# Redesigning a Nanobody Against a DUF2147 Protein, Step by Step

Our target is a DUF2147 domain-containing protein from Bacteroidota.

Target, numbered sequentially: MKYLIVIFLGLWTSVGAFGQSKSDAILGQYWINNKEGRIQIYKRNQCYYGKIVWRRVPRKDSENPDPQLRSRRVLGITFLYNFTYDDGEWIGGKVYNINNGRTYSGKLWLEDGGKTLKMRGYIGYSLFGKTMRLQRVSR

Starting nanobody, also numbered straight along its chain: QVQLVESGGGLVQPGRSLRLSCAASGYTLKRRDVAWYRQAPGKQRELVASILGRDNTDYADSVKGRFTISRDNGKNTVYLQMNSLKPEDTAVYYCNVGGDDYWGQGTQVTVSS

A model of the two together, with the target as the first chain:
């Protein structure tokens, strides 16, 4: 029996089982870094965001460029923000990388029938960016 | 599995045209960042043309005005139209998706009298 994905209980969406829009297909939880963490994609104010909702090993945001933020835990931070849907991808948003403290422009899209989230971070020219694969938390 | 197959290369005289194709299977090219690179003997591989996202195109200075990249989503194929070919365009041409995701095996273009 596959796990039930509890999509968006705290998001107040009106999306039903048969009426989920293409833009809302990205919503849900995903494994990151070989299951070292789990993220949740959520919607707020017509934009899409991603926050860290679980980590195997606790970590501080120690590489953050703002010294006042370096002691905060990375658990609960929003590291994907301001993405908007455009014909099969989520664009115009940013990706904060906790490992180096840098913020990249981002492109997000789904593959494998929505089971895989692709997240591409880049500066300037998207072709030269780096892509991560995130497996949807399965049901 | 994902495969990118380049085709359309060959031997042509200077001033002539070729159209290269990059056909994908197991992967949808629509909205993906796709580029053509080329590598001449003894030289580093160089970016020739790219089509990013919706249809944002860009070209190396050496090919601007002569080469055109395009995408046919119905055929899941990206093209490189190469006009006014010169001997310095001689190279193996490679199709690339995502920069670090997928590469084709290449197709040879030779421009020679």
């Amino acid at each position: 029996m596959k796990y039930l994905i509890v999509i968006f209980l705290g998001l107040w969406t009106s999306v039903g089982a048969f009426g989920q829009s293409k833009s809302d297909a990205i919503l849900g939880q995903y494994w990151i870094n070989n299951k070292e963490g789990r993220i949740q994609i959520y919607k707020r104010n017509q934009c899409y965001y991603g926050k860290i909702v679980w980590r195997r090993v606790p970590r501080k945001d120690s590489e953050n460029p703002d010294p006042q933020l370096r002691s905060r835990r990375v658990l609960g931070i929003t590291f994907l923000y301001n993405f908007t849907y455009d014909d099969g991808e989520w664009i115009g948003g940013k990706v904060y990388n906790i490992n180096n403290g840098r913020t990249y422009s981002g492109k997000l899209w789904l593959e494998d029938g929505g089971k895989t989230l692709k997240m591409r971070g880049y500066i300037g020219y998207s072709l030269f960016g780096k892509t991560m694969r995130l497996q949807r938390v399965s049901r | 599995q994902v495969q990118l197959v380049e085709s359309g290369g060959g031997l042509v005289q200077p001033g002539r045209s070729l159209r290269l194709s990059c056909a994908a299977s197991g992967y949808t090219l629509k909205r993906r960042d796709v580029a053509w690179y080329r590598q001449a003997p003894g030289k580093q591989r160089e970016l020739v043309a790219s089509i990013l996202g919706r249809d944002n195109t860009d070209y190396a200075d050496s090919v601007k005005g002569r080469f055109t990249i395009s995408r046919d989503n119905g055929k899941n194929t990206v093209y490189l139209q190469m006009n006014s070919l010169k001997p310095e365009d001689t190279a193996v041409y490679y199709c690339n998706v995502g920069g670090d995701d997928y590469w084709g095996q290449g197709t040879q273009v030779t421009v020679s009298s």

Every structure and every ranking here is a computer model's opinion of the interface, not a bench measurement.

## Asparagine in place of Arg32

We begin in the binder's first loop, CDR1. Arg32 makes a salt bridge with the target's Glu89 and packs against its Trp109. The replacement is asparagine, which is shorter and uncharged.

This variant ranks lower than the starting design, so Arg32 stays. The model gives no trustworthy placement for the asparagine. A likely reason is the lost positive charge, which leaves Glu89 without its partner in this setting.

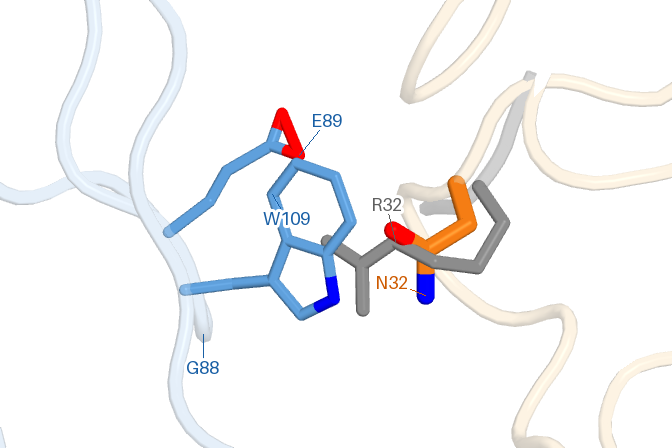
Asparagine (orange) in place of Arg32 (gray), laid onto the earlier design's pose, with the target's Gly88, Glu89 and Trp109 in blue. Only one of the repeated predictions is pictured each time, with dashes for its possible hydrogen bonds; the text goes by what most predictions agree on, which may be fewer bonds.

## Tyrosine in place of Arg32, tryptophan in place of Asp58, isoleucine in place of Gly98

Now three replacements arrive together. Arg32 we have met. Asp58, in CDR2, only grazes the target's Tyr125. Gly98, in CDR3, uses its backbone to hydrogen-bond the target's Arg120.

The trio is predicted to impair binding, and the working design is still the starting one. None of the three new side chains is placed with confidence. Tyrosine, like asparagine, cannot pair with Glu89 by charge, which may contribute, but three edits at once leave the blame unassigned.

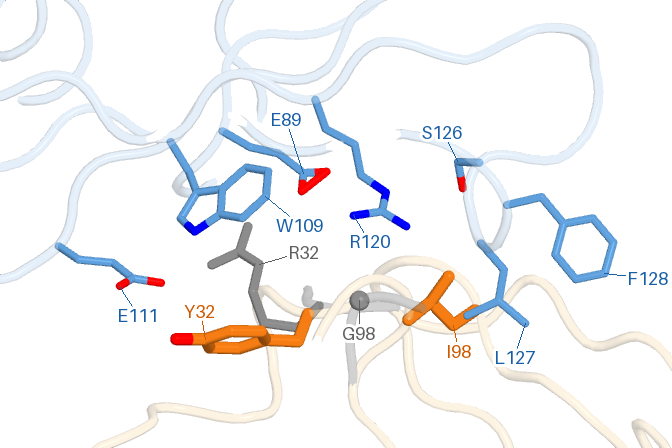
Isoleucine in place of Gly98 and tyrosine in place of Arg32, laid onto the earlier design's pose, near the target's Glu89, Trp109, Glu111, Arg120 and Leu127.

## Alanine in place of Gly98, glutamate in place of Asp100, valine in place of Asp101

This step stays within CDR3. Gly98 still offers its backbone hydrogen bond to Arg120. Asp100 lies at the edge of contact with the target's Arg120 and Thr131, and Asp101 has no steady contact at all.

Once more the variant ranks lower, and none of it is kept. The model can't settle on a pose for the new residues. The old contacts are too sparse to explain the drop, and the step can't separate the three changes.

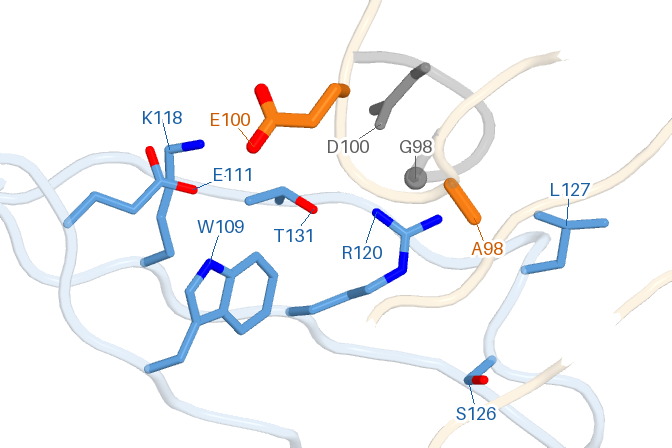
Alanine in place of Gly98 and glutamate in place of Asp100, laid onto the earlier design's pose, near the target's Lys118, Arg120, Leu127 and Thr131.

## Methionine in place of Asp33, tryptophan in place of Ser50, tyrosine in place of Asn96

Asp33, in CDR1, forms a salt bridge with the target's Lys107 and a hydrogen bond with its Ser126. Ser50, in CDR2, hydrogen-bonds Tyr125. Asn96, in CDR3, makes only slight contact with Leu127. All three give way to larger side chains.

The prediction is weaker binding, and the working design is unchanged. The new side chains have no reliable positions. Methionine carries no charge to offer Lys107, which is a plausible part of the cost, though the other two edits may share it.

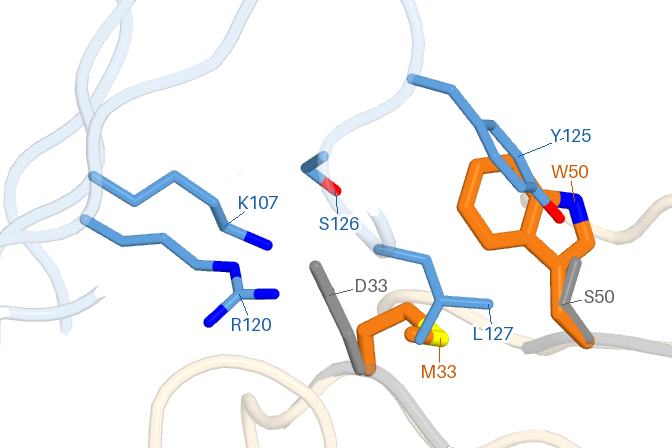
Methionine in place of Asp33 and tryptophan in place of Ser50, laid onto the earlier design's pose, near the target's Lys107, Arg120, Tyr125, Ser126 and Leu127.

## Asparagine in place of Arg32, tryptophan in place of Ile51, arginine in place of Asn56, leucine in place of Gly98

Asparagine returns at position 32, this time with company. Arg32 has its salt bridge with Glu89 and its packing on Trp109, and Gly98 its backbone hydrogen bond to Arg120. Ile51 and Asn56, both in CDR2, have no steady contact with the target.

This combination ranks higher, and all four replacements enter the working design. The whole pose shifts. Asn32 now packs on Trp109 and hydrogen-bonds the target's Glu111 and Lys118. Arg56 packs on Tyr125, Leu98 lightly meets Arg120, Leu127 and Thr131, and Trp51 touches nothing steadily. The unchanged Arg31 gives up salt bridges with Asp86 and Asp87, but gains a side-chain hydrogen bond to the backbone of Asp87, packing on Gly88 and a backbone hydrogen bond to Lys107.

Asparagine is small and polar, so it can plausibly serve an acidic and a basic neighbor at once. Yet alone it ranked lower, so its value seems to depend on its companions or on the new pose.

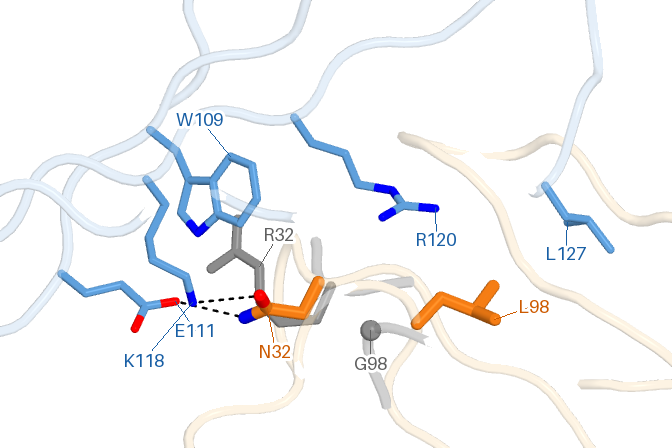
Asparagine in place of Arg32 and leucine in place of Gly98, with the old binder laid onto the new pose, near the target's Trp109, Glu111, Lys118, Arg120 and Leu127.

## Glutamate in place of Asp33, serine in place of Leu98, phenylalanine in place of Tyr102

In the shifted pose, Asp33 makes salt bridges with the target's Lys107 and Arg120, and it packs on Arg120 and Tyr122 while hydrogen-bonding the latter. Leu98 has its light contacts with Arg120, Leu127 and Thr131. Tyr102, in CDR3, has none that last.

The variant ranks far lower, and all three edits are dropped. No confident arrangement emerges for the new side chains. Glutamate keeps the negative charge, so charge loss is not the answer at position 33. Its extra length may fit poorly there, but the bundle doesn't prove it.

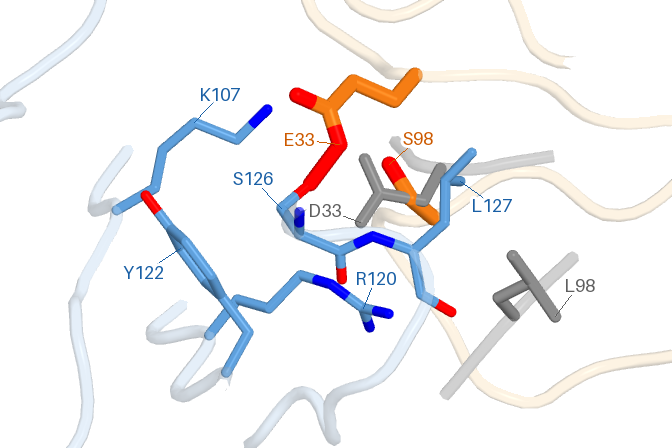
Glutamate in place of Asp33 and serine in place of Leu98, near the target's Lys107, Arg120, Tyr122, Ser126 and Leu127.

## Asparagine in place of Arg31, arginine in place of Asn32, arginine in place of Asp33, glycine in place of Leu98

Here most of the CDR1 contact surface changes together. Arg31 pairs with Glu89, packs on Gly88, Glu89 and Trp109, and hydrogen-bonds the backbones of Asp87 and Gly88; its own backbone reaches Lys107. Asn32 holds Trp109, Glu111 and Lys118. Asp33 holds Lys107, Arg120 and Tyr122, and Leu98 makes its usual slight contacts.

Binding is predicted to be severely impaired, so the working design keeps its residues. The model loses confidence in where the new loop sits. An arginine at 33 would bring positive charge toward Lys107 and Arg120, and repulsion is a reasonable suspicion, though not an isolated one.

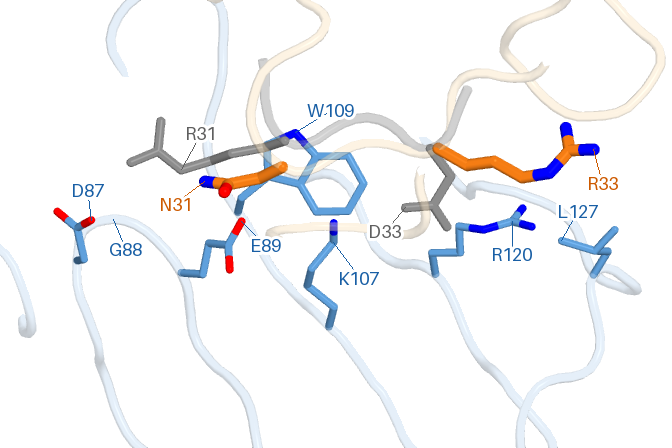
Arginine in place of Asp33 and asparagine in place of Arg31, laid onto the earlier design's pose, near the target's Asp87, Glu89, Lys107, Trp109 and Arg120.

## Alanine in place of Leu52, lysine in place of Arg56, serine in place of Asn96

We turn to CDR2. Leu52 packs on the target's Leu127, and Arg56 packs on Tyr125. Asn96, over in CDR3, has no steady partner. Each replacement is smaller than, or similar in size to, what it replaces.

This set is predicted to improve binding, and all three edits are carried forward. Curiously, the visible contacts get thinner: Ala52 just reaches Tyr122, Lys56 lightly meets Gly124 and Tyr125, and Ser96 touches nothing steadily. The contacts therefore don't explain the gain, and no single edit can claim it.

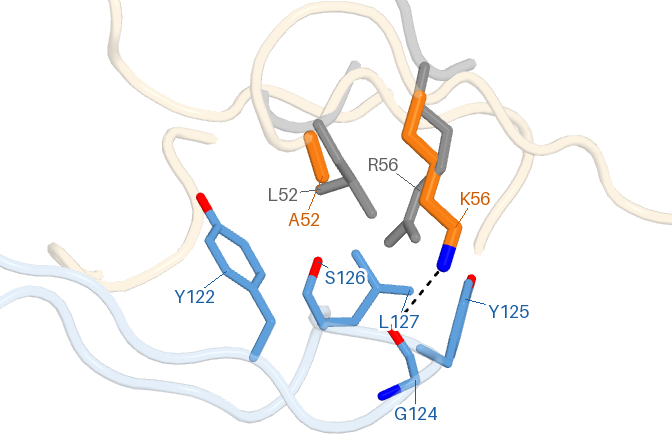
Lysine in place of Arg56 and alanine in place of Leu52, near the target's Tyr122, Gly124, Tyr125, Ser126 and Leu127.

## Glycine in place of Asp55

This is a single replacement, so whatever happens belongs to it. Asp55 sits in CDR2 and has no steady contact with the target.

The variant ranks higher, and Gly55 joins the working design. Gly55 itself touches nothing, but its neighbors do more. The backbone of Gly53 now hydrogen-bonds Lys107, and Arg54 now packs on Glu89 and Ile91. Glycine is the most flexible residue, so it may let this loop settle better against the target.

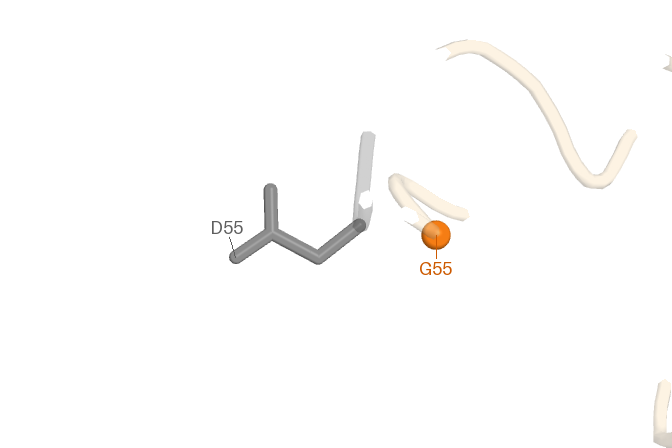
Glycine in place of Asp55, with no target residue close enough to be drawn.

## Tyrosine in place of Asp100

Another lone replacement, now in CDR3. In the current pose Asp100 makes a salt bridge with the target's Lys118.

The outcome is a large drop in rank, and Asp100 remains. Tyrosine receives no dependable placement. It has no negative charge to offer Lys118, which is probably what hurts.

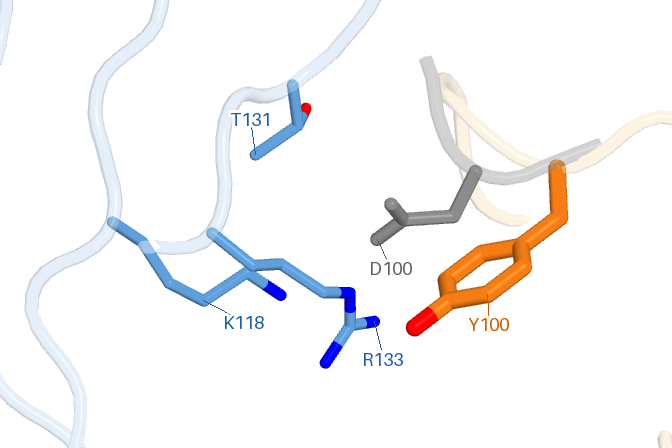
Tyrosine in place of Asp100, laid onto the earlier design's pose, near the target's Lys118, Thr131 and Arg133.

## Tryptophan in place of Arg31

Arg31 is among the busiest binder residues: a salt bridge with Glu89, packing on Gly88, Glu89 and Trp109, a side-chain hydrogen bond to the backbone of Asp87, and a backbone hydrogen bond to Lys107. Tryptophan is large and aromatic, but neutral.

It ranks far lower, and Arg31 is retained. The model has no firm position for the tryptophan. Aromatic bulk evidently doesn't make up for the arginine here, most likely because it cannot answer Glu89's charge.

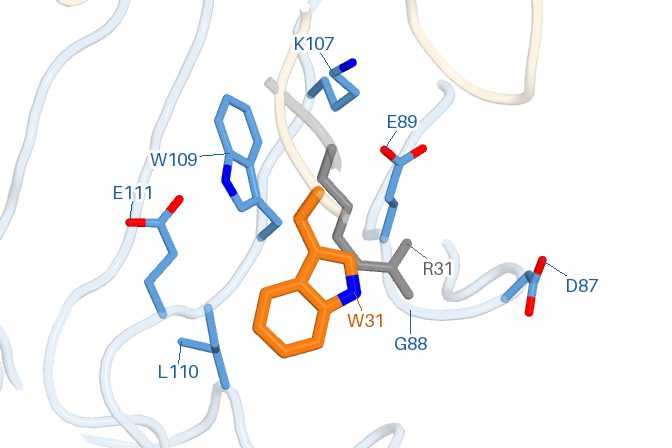
Tryptophan in place of Arg31, near the target's Asp87, Gly88, Glu89, Lys107 and Trp109.

## Alanine in place of Gly53, leucine in place of Arg54, serine in place of Gly99, glutamate in place of Asp100

Four contact residues change. Gly53 gives its backbone hydrogen bond to Lys107. Arg54 makes salt bridges with Asp86 and Glu89, packs on both and on Ile91, and hydrogen-bonds the backbone of Asp86. Gly99 and the target's Thr131 join backbone to backbone, and Asp100 pairs with Lys118.

Predicted binding suffers badly, and nothing is adopted. No credible pose is returned for the four. Leucine would leave two acidic residues without their positive partner, a likely contributor among several.

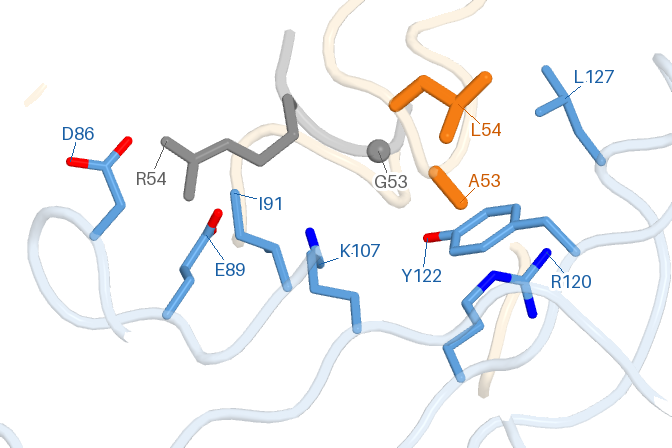
Leucine in place of Arg54 and alanine in place of Gly53, laid onto the earlier design's pose, near the target's Asp86, Glu89, Ile91, Lys107 and Tyr122.

## Isoleucine in place of Tyr27

Tyr27, at the start of CDR1, hydrogen-bonds the target's Lys118. Isoleucine is the only change.

This one ranks far lower, so Tyr27 stays. Here we do see a pose: Ile27 merely brushes Glu111 and Lys118. Elsewhere, Leu47 packs on Leu127, Leu98 gains a backbone hydrogen bond to Arg120, and Asp100 packs on Thr131. Against that, Asp33 loses its packing on Tyr122, Gly53 its hydrogen bond to Lys107, and Arg54 its packing on Glu89. Isoleucine's side chain is purely hydrocarbon and cannot replace the hydrogen bond, which probably starts the trouble.

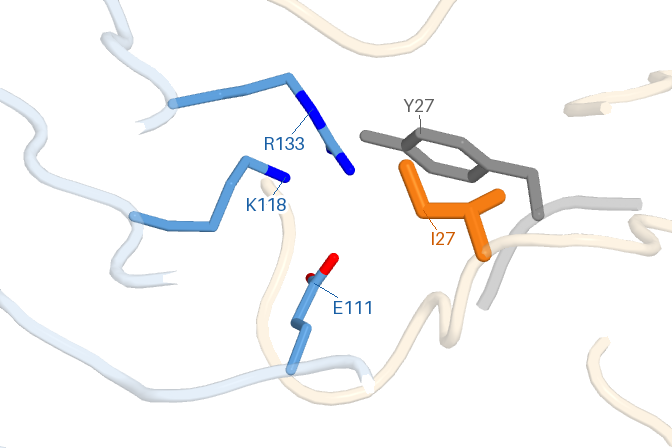
Isoleucine in place of Tyr27, near the target's Glu111, Lys118 and Arg133.

## Asparagine in place of Tyr27, valine in place of Arg54, methionine in place of Leu98, tryptophan in place of Tyr102

Tyr27 and Arg54 hold the contacts just described, with Lys118 for the first and Asp86, Glu89 and Ile91 for the second. Leu98 lightly meets Arg120 and Thr131, and Tyr102 has no steady contact.

The set is predicted to impair binding strongly, and the working design stands. The new residues cannot be located with confidence. Valine, like leucine before it, lacks the charge that Asp86 and Glu89 pair with, but three other edits cloud the reading.

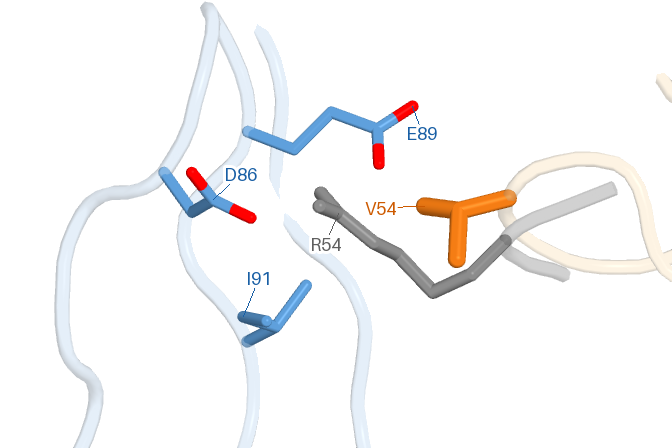
Valine in place of Arg54, laid onto the earlier design's pose, near the target's Asp86, Glu89 and Ile91.

## Threonine in place of Asn32, threonine in place of Ser50, tyrosine in place of Arg54, phenylalanine in place of Leu98

Asn32 packs on Trp109 and hydrogen-bonds Glu111 and Lys118. Ser50 now makes slight contact with Leu127. Arg54 and Leu98 are as before.

Again the rank falls a long way, and the edits are left behind. The model commits to no pose. Tyrosine is bulky and can hydrogen-bond, yet it brings no positive charge to the acidic pair, a possible reason within a mixed bundle.

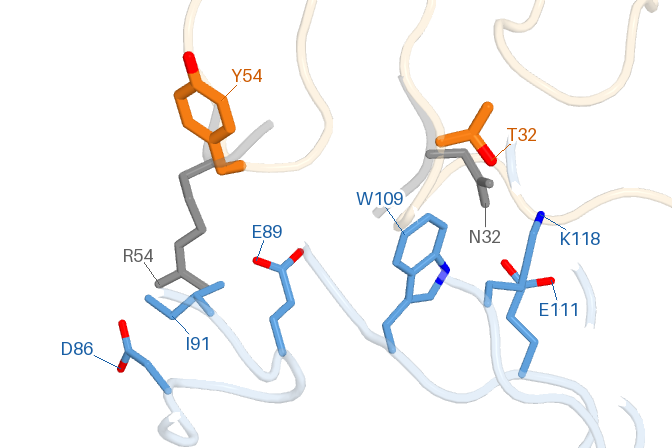
Tyrosine in place of Arg54 and threonine in place of Asn32, laid onto the earlier design's pose, near the target's Asp86, Glu89, Trp109, Glu111 and Lys118.

## Valine in place of Ala52

Ala52, itself a product of an earlier step, now packs on Leu127. Valine adds only a little hydrocarbon bulk, and nothing else changes.

That small addition ranks far lower, and alanine is kept. Val52 packs on Tyr122, and Leu47 on Leu127, but Gly53 loses its backbone hydrogen bond to Lys107 and Arg54 its packing on Ile91. The extra bulk probably disturbs how CDR2 sits.

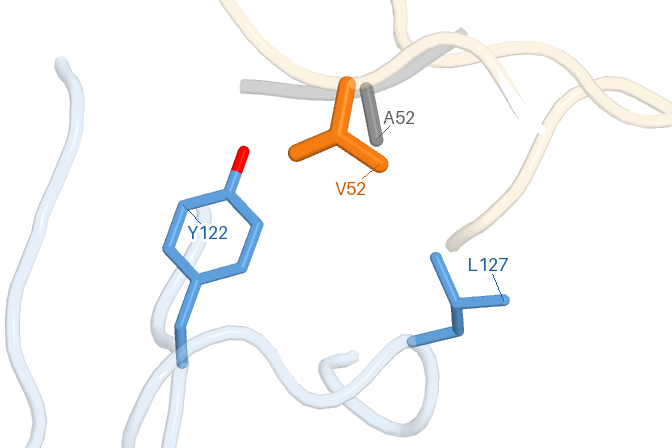
Valine in place of Ala52, near the target's Tyr122 and Leu127.

## Glutamate in place of Tyr27, glutamate in place of Gly53, leucine in place of Asp100

Tyr27 and Asp100 both engage Lys118, by hydrogen bond and salt bridge respectively, while Gly53's backbone reaches Lys107.

Much weaker binding is predicted, and the three originals remain. No stable picture of the new side chains appears. Leucine cannot pair with Lys118 by charge, which may matter, but the glutamates are not tested separately.

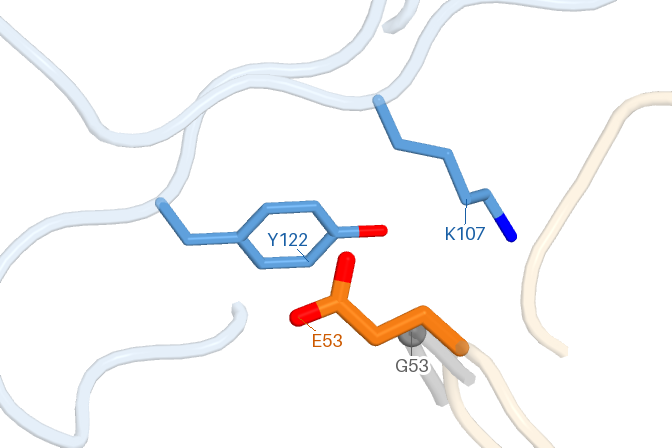
Glutamate in place of Gly53, laid onto the earlier design's pose, near the target's Lys107 and Tyr122.

## Serine in place of Gly53, threonine in place of Arg54, tryptophan in place of Leu98, threonine in place of Asp100

Gly53, Arg54 and Asp100 hold Lys107, the Asp86 and Glu89 pair, and Lys118, as before. Leu98 still makes only light contact with Arg120 and Thr131.

This variant also ranks far lower, and the working design does not change. Its new residues lack a convincing placement. Threonine at 54 and 100 removes a positive and a negative charge, each with an opposite partner on the target, so lost pairing is the likeliest inference.

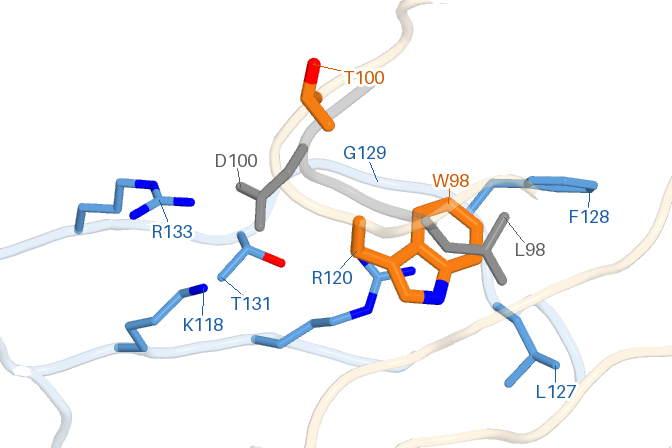
Tryptophan in place of Leu98 and threonine in place of Asp100, laid onto the earlier design's pose, near the target's Lys118, Arg120, Leu127 and Thr131.

## The design we end with

The best design is the one reached with glycine at position 55. It carries Asn32, Trp51, Ala52, Gly55, Lys56, Ser96 and Leu98, and it ranks far higher than the start, with moderate confidence in its modelled interface.

Final design: QVQLVESGGGLVQPGRSLRLSCAASGYTLKRNDVAWYRQAPGKQRELVASWAGRGKTDYADSVKGRFTISRDNGKNTVYLQMNSLKPEDTAVYYCSVLGDDYWGQGTQVTVSS

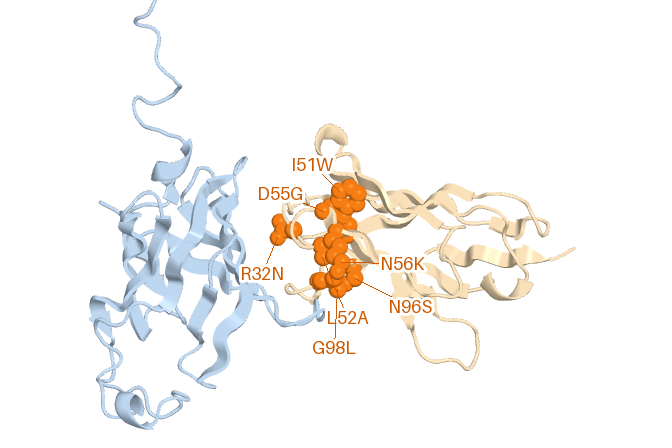
The whole final complex, with the target in pale blue, the binder in pale orange, and the side chains that differ from the start as orange spheres.

## What this target wants from a binder

The target shows a patch of mixed charge, and the predictions favor a binder that matches it residue by residue. Against the acidic Asp86, Asp87 and Glu89, they favor arginine at 31 and 54. Tryptophan alone at 31 ranks far lower; at 54, leucine, valine, tyrosine and threonine all fail to help, though always in company.

Against the basic Lys107, Lys118 and Arg120, they favor aspartate at 33 and 100. Tyrosine alone at 100 costs a great deal. Glutamate does no better at either position, so size may matter as well as charge, but it was never tried alone.

Between these charges, Tyr27 suits Lys118, and isoleucine is a poor substitute. Asn32 bridges Trp109, Glu111 and Lys118 in the final pose, though the predictions favor it only alongside other changes.

CDR2 seems to want little bulk. Alanine at 52 is favored over valine, glycine at 55 over aspartate, and glycine at 53 is best left alone, since every bundle that changes it ranks far lower. Leucine at 98 came in with a favorable group, and no later substitute, small or large, improved on it, but none was tested by itself.

What to avoid, then, is trading a paired charge for a neutral side chain, or adding bulk to CDR2 at position 52. And the glycine at 55 leaves a last lesson: a residue that touches nothing can still change how its neighbors are predicted to bind.